# Mutating an antibody Fv against ribonuclease P protein component 2

The target is ribonuclease P protein component 2 from Candidatus Bathyarchaeota archaeon.

Target sequence: MPVRGTGRRYLAISLDGGDAYSEQEVSDALYQAVRELFGYFGVSGLQPRLIEYDEETRKGIVRCSRSHTREMRAALALITEISNNDAAVRVTGASGTIKSLKANAASK

Starting Fv, numbered sequentially along each chain: VH: QVQLVESGGGVVQPGGSLRLSCAASGFTFSLAVMHWVRQVPGKGLEWVAIIYGLFNRKYYADSVQGRFTISRDNSKKTLFLRMNSLRAEDTAVYYCAKGKFRNNLMEYWGQGTLVTVSS VL: DIQMTQSPSTLSASVGDRVTITCRASQGISNYLAWYQQKPGKAPKLLIYKASTLQSGVPSRFSGSGSGTEFTLTITSLQPEDFATYYCQQDNRAYTFGQGTKVEIK

This is the structural model for those sequences.
Amino acid sequence: MPVRGTGRRYLAISLDGGDAYSEQEVSDALYQAVRELFGYFGVSGLQPRLIEYDEETRKGIVRCSRSHTREMRAALALITEISNNDAAVRVTGASGTIKSLKANAASK
Amino acid sequence: QVQLVESGGGVVQPGGSLRLSCAASGFTFSLAVMHWVRQVPGKGLEWVAIIYGLFNRKYYADSVQGRFTISRDNSKKTLFLRMNSLRAEDTAVYYCAKGKFRNNLMEYWGQGTLVTVSS
Amino acid sequence: DIQMTQSPSTLSASVGDRVTITCRASQGISNYLAWYQQKPGKAPKLLIYKASTLQSGVPSRFSGSGSGTEFTLTITSLQPEDFATYYCQQDNRAYTFGQGTKVEIK
Repeated sequence: MPVRGTGRRYLAISLDGGDAYSEQEVSDALYQAVRELFGYFGVSGLQPRLIEYDEETRKGIVRCSRSHTREMRAALALITEISNNDAAVRVTGASGTIKSLKANAASK
Repeated sequence: QVQLVESGGGVVQPGGSLRLSCAASGFTFSLAVMHWVRQVPGKGLEWVAIIYGLFNRKYYADSVQGRFTISRDNSKKTLFLRMNSLRAEDTAVYYCAKGKFRNNLMEYWGQGTLVTVSS
Repeated sequence: DIQMTQSPSTLSASVGDRVTITCRASQGISNYLAWYQQKPGKAPKLLIYKASTLQSGVPSRFSGSGSGTEFTLTITSLQPEDFATYYCQQDNRAYTFGQGTKVEIK
């Protein structure tokens, strides 16, 4: 459990464009997007992490610091390629817990 | 074209304060990442502070943390550095710089303003 | 913090020479390395970022290489306007500049 004031935010993501990407390729692209836009200081503050990614459905979950959710969304929006192939990332949901995030997706 | 013009430098005694200004033009100031960088005689260049255009995040070099404050006035397209508790080692030419999109490196620099901290 | 050490401190060269400046990081910085040029009385100018990518408007005679801890800046045919001081800078962890390399006319 995080310490008070260090809460987490979970973002459901969907990848558009290109062929299938591995979990590691998506994780690297996530890190690079934060690093490019917000530098070293941004990585420390956002604490971005790819929690899971399904290569077949091209859907995943990204974790970040709750206080930096806007920065995380901005970084994801600026992704235009993964491993030198065209890609785009859409945020399809947001929640304070993975359970709530998955429950929302199941109700579609 | 990008222009950055620093002002507010001068001679100040140790423990004193100064506020530097940087007038900016030729780009969307409110979105830009901005830096202060100083050039210490005999030691070269030292990064001082960064302020992001998005979400108002600010960061400082350890050497100035707690003494200097970076800020911006987007309506006046002006960057500021308030320097308190000045020390002899703060003597330098102070540059403002515009960060490059996608990596925040100091892409455009002003001409600099001299700060001398001397008894 | 990450220390950046340049060599040589001063380099004498003639127009048309090939010059090489080296920059060493105290720990690995991947490709988070930039090069700047500074002429007397002027602010620095960004030349190269990401170790090897030329900034827009920089002549192709400038090139950068390296990764990890060892980096080089090369000028393949020195021109009169290239006599200046060159600084490397890491941006892997905040920003740290090398002490500079002055390129002087021989």

All structures and outcomes here are computed predictions, untested by experiment.

## Candidate 1: heavy-chain Y52R + Y59Q

The Y52R + Y59Q variant is predicted to bind far worse than its parent sequence, the starting Fv. Heavy-chain Tyr52 rests against target Phe38 and hydrogen-bonds to its backbone, while heavy-chain Tyr59 meets target Phe41. The variant cannot be placed reliably, perhaps because polar chains replace rings facing an aromatic surface.

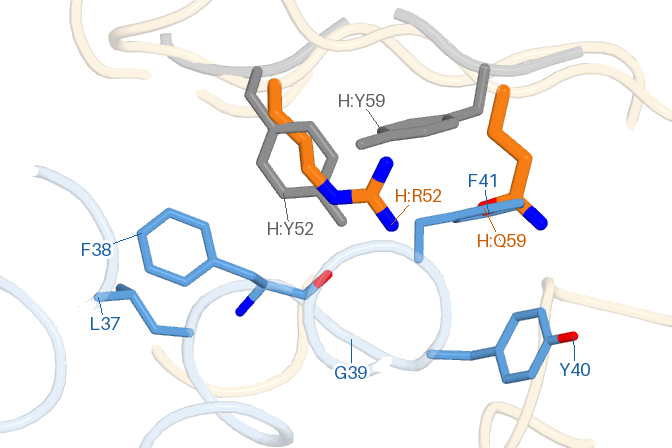
Heavy-chain Y52R + Y59Q overlaid on the parent pose, with old side chains gray, new ones orange and target Leu37 to Phe41 blue. The close-ups each come from a single predicted structure, whose polar contacts are dashed; some don't hold up in repeat predictions, and the text doesn't count them.

## Candidate 2: heavy-chain Y52R + light-chain Y95E

Under Y52R + Y95E, predicted binding is far worse. Charges replace both the heavy-chain ring beside target Phe38 and a light-chain ring that grazes target Phe41. No dependable pose emerges, though the cost of burying charge is a plausible cause.

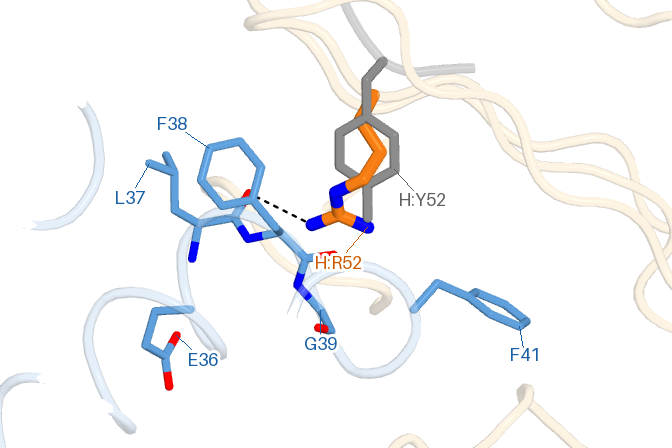
Heavy-chain Y52R near target Phe38 and Phe41.

## Candidate 3: heavy-chain Y59S + light-chain R93K

Predicted affinity with Y59S + R93K declines steeply from the parent sequence. Heavy-chain Ser59 still touches target Phe41, and light-chain Lys93 still lies against target Tyr40. The contacts do not explain the drop, although serine offers much less surface than tyrosine.

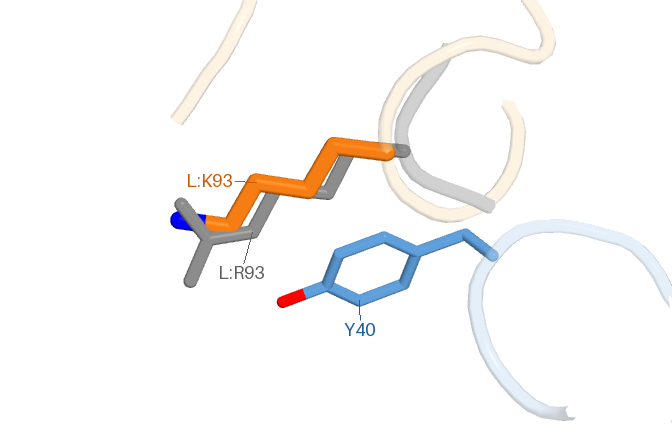
Light-chain R93K beside target Tyr40.

## Candidate 4: heavy-chain Y59R + F101L

Against the parent sequence, Y59R + F101L is a far weaker predicted binder, with no trustworthy pose. In the parent, heavy-chain Phe101 has no steady contact, whereas Tyr59 meets target Phe41. That makes Y59R the likelier cause, but the pair cannot establish it.

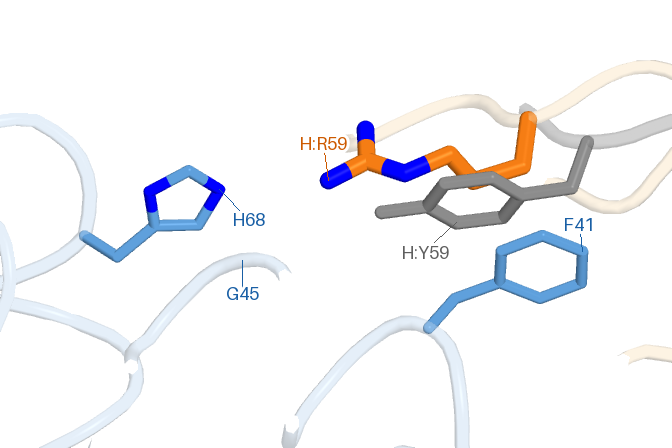
Heavy-chain Y59R with target Phe41, Gly45 and His68.

## Candidate 5: light-chain D91Q + R93E

According to the model, D91Q + R93E increases binding. Light-chain position 91 keeps its backbone hydrogen bond to target Arg35, and position 93 stays against target Tyr40 despite the charge reversal. Elsewhere, heavy-chain Arg102 gains packing with target Leu78.

Removing a positive charge from a loop that binds an arginine may help, though neither mutation is tested alone. This becomes the parent sequence.

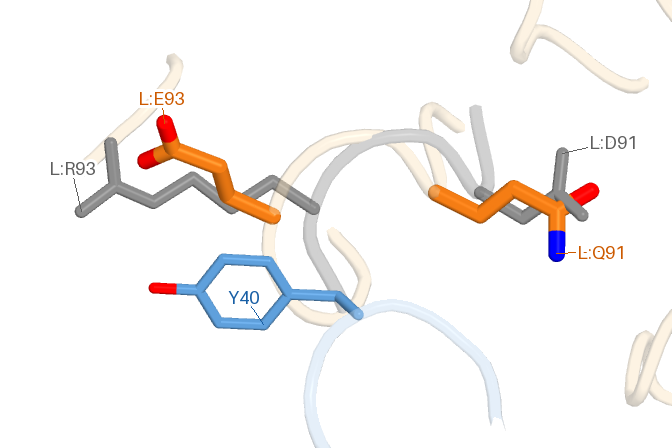
Light-chain D91Q + R93E with target Tyr40.

## Candidate 6: heavy-chain R57P + N103D

If R57P + N103D is made, the Fv is expected to bind worse. Heavy-chain Arg57 forms a salt bridge with target Glu71, contacts His68 and hydrogen-bonds to the Ser67 backbone. Proline keeps none of this.

Heavy-chain Asp103 also puts a like charge beside target Glu36, where asparagine makes a backbone-to-backbone hydrogen bond. New packing around target Leu37 apparently cannot compensate.

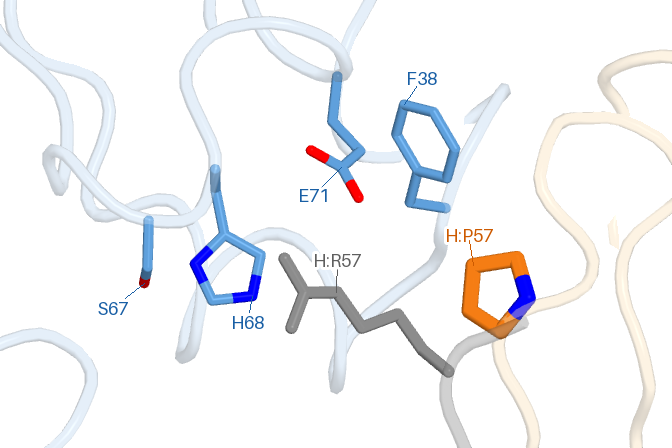
Heavy-chain R57P near target Ser67, His68 and Glu71.

## Candidate 7: heavy-chain Y52F + N103Y

For the Y52F + N103Y variant, the modelled interface binds worse. Heavy-chain Phe52 stays against target Phe38 but lacks the hydroxyl to bond with its backbone. Heavy-chain Tyr103 retains the backbone bond to target Glu36 and also leans on that residue. Nearby, heavy-chain Phe101 takes over from Arg102 in packing against target Leu78. These mixed changes leave the cause unclear.

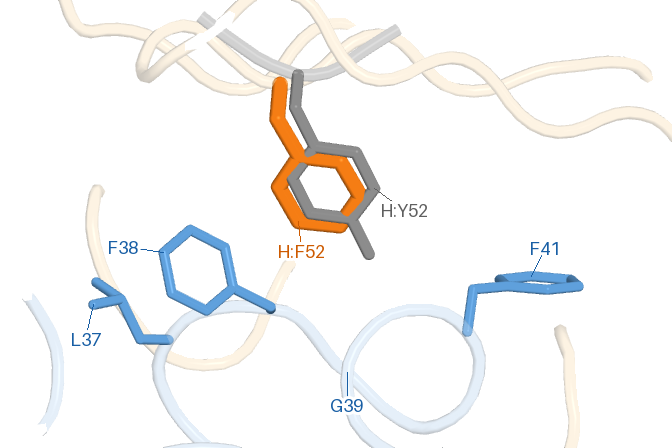
Heavy-chain Y52F near target Phe38 and Phe41.

## Candidate 8: heavy-chain R57K + light-chain Y32Q

Under R57K + Y32Q, computed binding is far worse and the pose is uncertain. Lysine keeps the charge of heavy-chain Arg57 but may not span target Ser67 and Glu71 as its forked tip does. The light chain also gives up Tyr32, which hydrogen-bonds to target Gln32 and lies along Arg35.

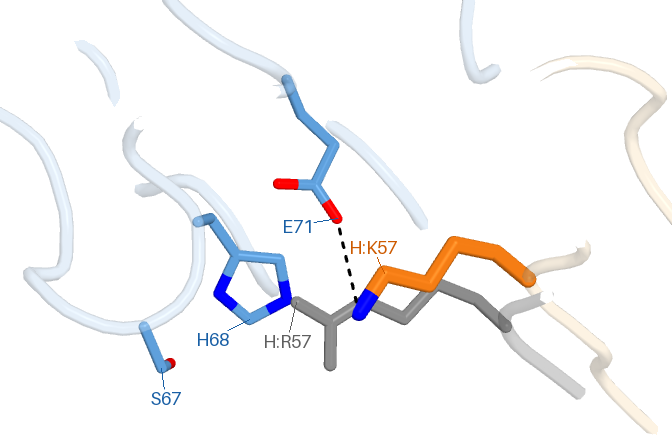
Heavy-chain R57K with target Ser67, His68 and Glu71.

## Candidate 9: heavy-chain F55Y + R57A

Predicted affinity with F55Y + R57A falls far below that of the parent sequence. Alanine removes the heavy-chain arginine that pairs with target Glu71, while tyrosine adds a hydroxyl to the ring lying against target Arg70 and Glu71. Either could hurt, and there is no reliable pose to inspect.

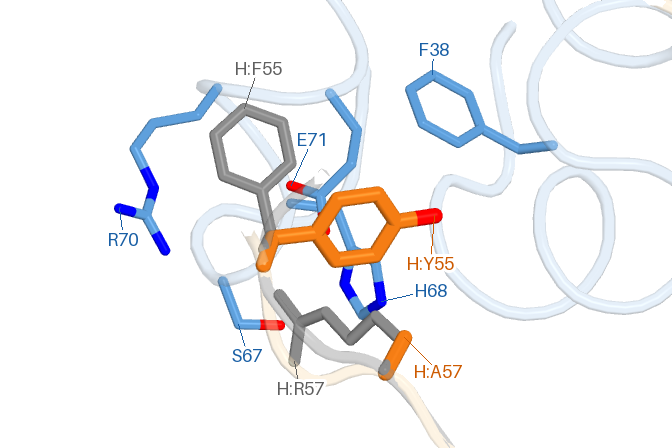
Heavy-chain F55Y + R57A overlaid on the parent pose, near target Phe38, Arg70 and Glu71.

## Candidate 10: heavy-chain G53Q + K100E

Compared with the parent sequence, G53Q + K100E is a stronger predicted binder. Heavy-chain Gln53 hydrogen-bonds to the backbone of target Leu37, where glycine makes no steady contact. Heavy-chain position 100 has no stable contact before or after, so any effect there is probably indirect.

Elsewhere in the heavy chain, Tyr52 gains contact with target Phe41 and Phe101 settles against target Leu37 and Leu78, while Arg102 loses its salt bridge to target Glu36. The new bond and nonpolar contacts plausibly outweigh that loss. Both mutations carry forward.

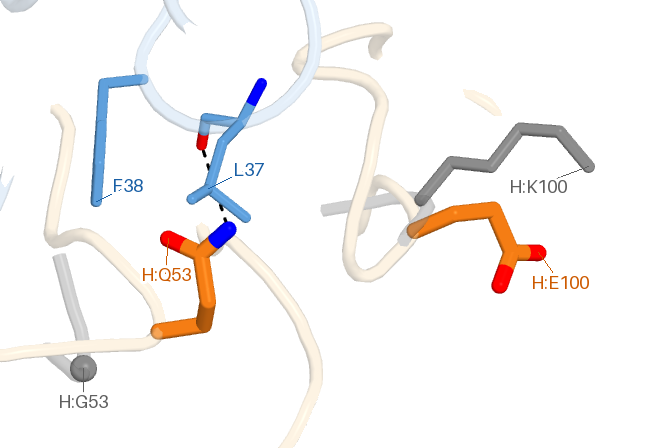
Heavy-chain G53Q + K100E with target Leu37 and Phe38.

## Candidate 11: heavy-chain F55V + Y59T

With F55V + Y59T, the Fv is expected to bind far worse. The heavy chain loses the Phe55 ring covering target Phe38, Arg70 and Glu71, and the Tyr59 ring beside target Phe41. No convincing pose remains, possibly because short, branched side chains cannot fill those spaces.

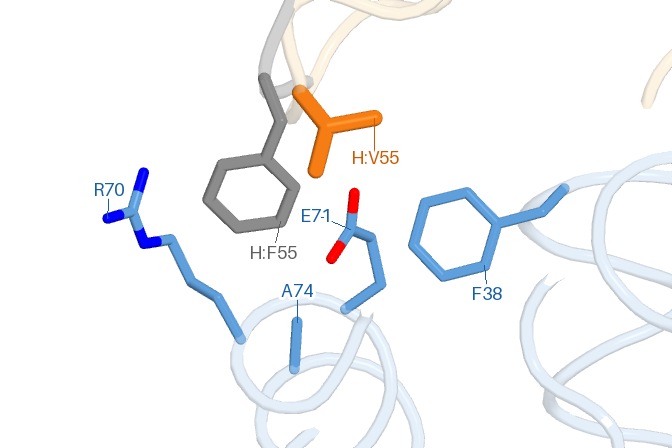
Heavy-chain F55V near target Phe38, Arg70, Glu71 and Ala74.

## Candidate 12: heavy-chain Y52F + N104Q

For the Y52F + N104Q variant, the modelled interface binds better. Heavy-chain Phe52 loses the hydrogen bond to target Phe38 but keeps its ring against Phe38 and Phe41. At heavy-chain 104, the longer glutamine bonds to the target backbone at Glu36 instead of Gly39. Light-chain Tyr95 also closes in on target Phe41.

Y52F also appears in the weaker candidate 7, so the companion mutation or the changed parent evidently matters. The hydroxyl seems dispensable here, and this becomes the parent sequence.

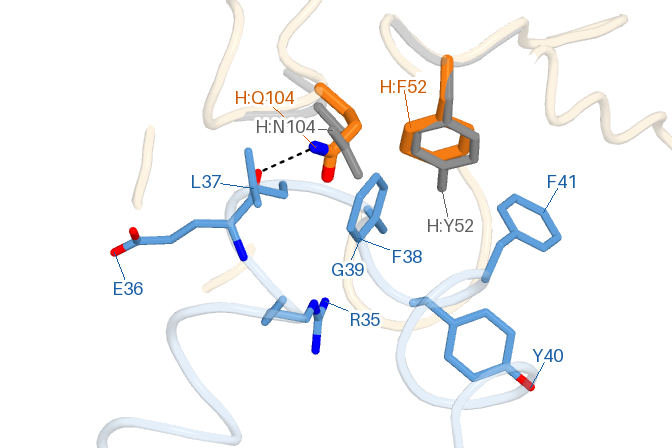
Heavy-chain Y52F + N104Q along target Arg35 to Phe41.

## Candidate 13: heavy-chain I50Y + F55N

Under I50Y + F55N, predicted binding is far worse, without a settled pose. Heavy-chain Ile50 already meets target Phe41, so tyrosine may crowd it. Heavy-chain Asn55 is probably too small and polar to replace a ring spanning target Phe38, Arg70, Glu71 and Ala74.

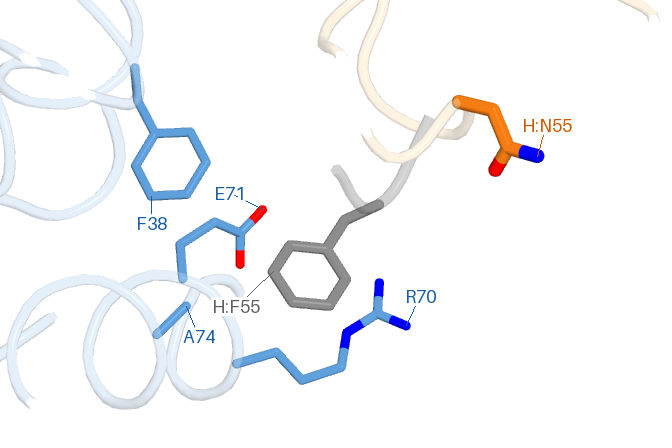
Heavy-chain F55N overlaid on the parent pose, with target Phe38, Arg70, Glu71 and Ala74.

## Candidate 14: heavy-chain F101V + light-chain A94M

Computed affinity with F101V + A94M declines from the parent sequence. Heavy-chain Phe101 bridges target Leu37 and Leu78, whereas valine only brushes Leu37. Light-chain Met94 contacts target Phe41 as alanine does, and heavy-chain Phe55 loses target Ala74. Reduced nonpolar coverage is a reasonable explanation.

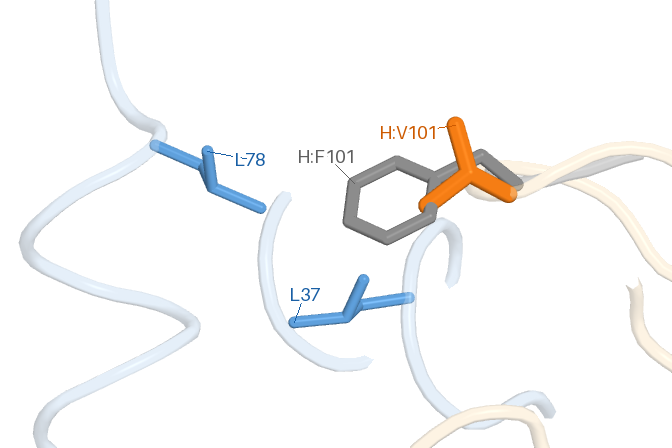
Heavy-chain F101V beside target Leu37 and Leu78.

## Candidate 15: heavy-chain Y59L + light-chain N92K

Relative to the parent sequence, Y59L + N92K is predicted to be far weaker. Light-chain position 92 trades its backbone hydrogen bond to target Arg35 for contact with Tyr40. Heavy-chain Leu59 still reaches target Phe41, but heavy-chain Trp47 and Ile50 no longer do, and Arg57 loses its bond to target Ser67. Such scattered losses suggest the Fv sits differently.

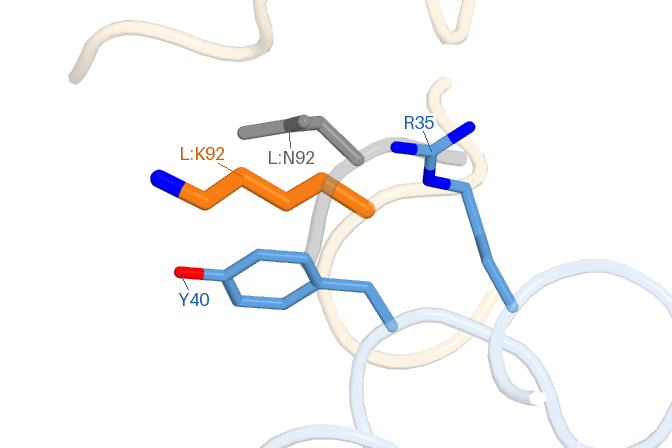
Light-chain N92K with target Arg35 and Tyr40.

## Candidate 16: heavy-chain Q53Y + light-chain N92I

According to the model, Q53Y + N92I sharply decreases binding. Heavy-chain Tyr53 merely skims target Leu37 instead of bonding to it, and light-chain Ile92 exchanges the bond to target Arg35 for contact with Tyr40. Heavy-chain Arg57 also lets go of target Ser67 and His68. The added nonpolar bulk seems a poor substitute for these interactions.

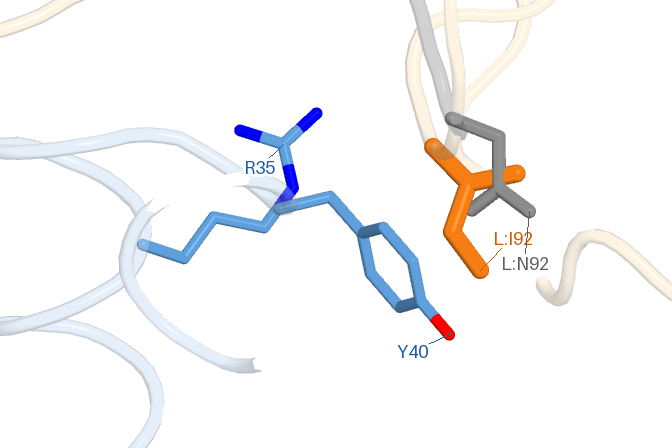
Light-chain N92I with target Arg35 and Tyr40.

## Candidate 17: heavy-chain F55L + Y59R

If F55L + Y59R is made, predicted binding is far worse. Heavy-chain Leu55 keeps most of the ring's partners but misses target Ala74, and heavy-chain Arg59 still meets target Phe41. However, heavy-chain Ile50 loses target Phe41, and Arg57 loses target Ser67 and His68. Reaching similar partners with a different shape apparently disturbs the neighbours.

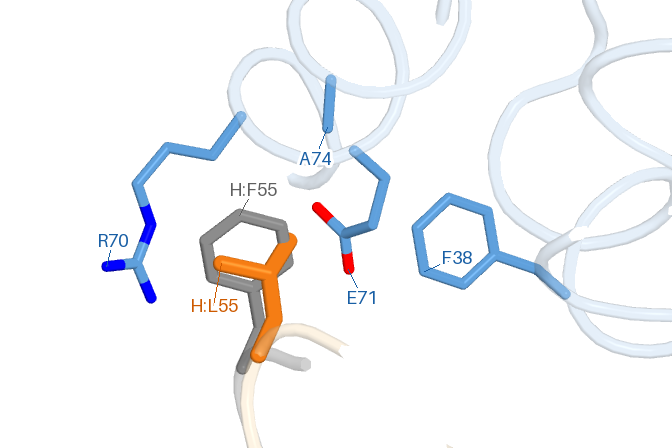
Heavy-chain F55L near target Phe38, Arg70, Glu71 and Ala74.

## Candidate 18: heavy-chain F52A + F101I

The F52A + F101I variant is predicted to bind far worse. Heavy-chain Ala52 loses target Phe38 and Phe41, while heavy-chain Ile101 loses target Leu78 and only grazes Leu37. Heavy-chain Gln53 and Gln104 move against target Phe38, but probably cannot replace the missing rings.

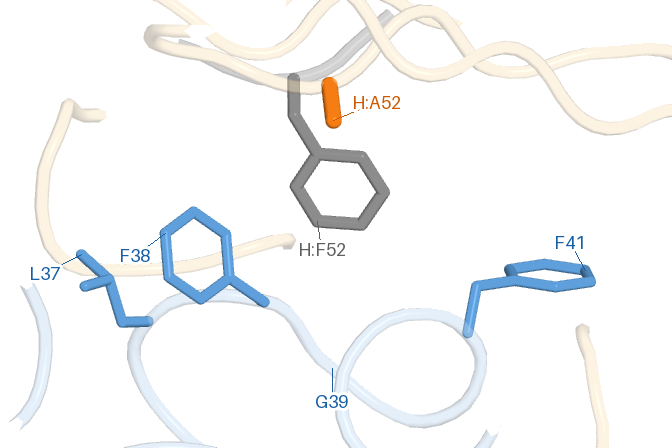
Heavy-chain F52A near target Phe38 and Phe41.

## The resulting design

Candidate 12 is the best overall, with far better predicted binding than the start and a confidently modelled interface. It carries heavy-chain Y52F + G53Q + K100E + N104Q and light-chain D91Q + R93E.

Final sequence: VH: QVQLVESGGGVVQPGGSLRLSCAASGFTFSLAVMHWVRQVPGKGLEWVAIIFQLFNRKYYADSVQGRFTISRDNSKKTLFLRMNSLRAEDTAVYYCAKGEFRNQLMEYWGQGTLVTVSS VL: DIQMTQSPSTLSASVGDRVTITCRASQGISNYLAWYQQKPGKAPKLLIYKASTLQSGVPSRFSGSGSGTEFTLTITSLQPEDFATYYCQQQNEAYTFGQGTKVEIK

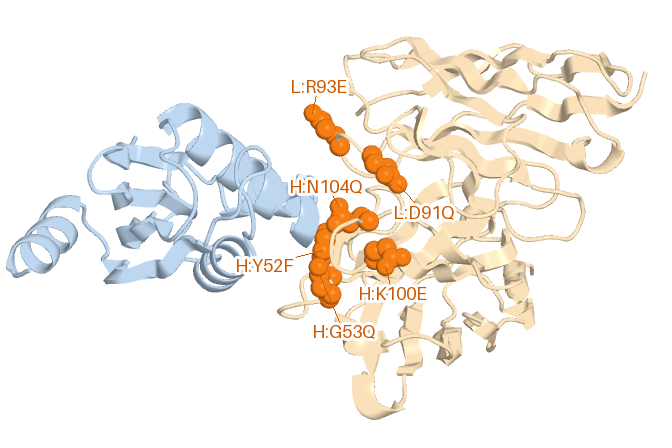
The final complex, with the target pale blue, the binder pale orange and mutated side chains as orange spheres.

## What this target wants from a binder

Because the mutations come in pairs, preferences at single positions are inferences. The predictions chiefly favor aromatic coverage of target Phe38 and Phe41, from heavy-chain Phe or Tyr at 52, Phe55 and Tyr59. Heavy-chain Trp47 and Ile50 and light-chain Ala94 and Tyr95 complete the surface around target Phe41, while heavy-chain Phe101 covers target Leu37 and Leu78.

Around this core, they favor well-placed polar groups. Heavy-chain Arg57 links target Ser67, His68 and Glu71, and glutamines at heavy-chain 53 and 104 reach the target backbone at Leu37 and Glu36. Light-chain Gln91 and Asn92 hold target Arg35 through their backbones, with light-chain Tyr32 alongside and Glu93 against target Tyr40.

In the heavy chain, the predictions argue against replacing the rings with small, aliphatic or charged residues, substituting Arg57, or placing an acid at 103 beside target Glu36. In the light chain, they disfavor trading the backbone bond at 92 for extra packing.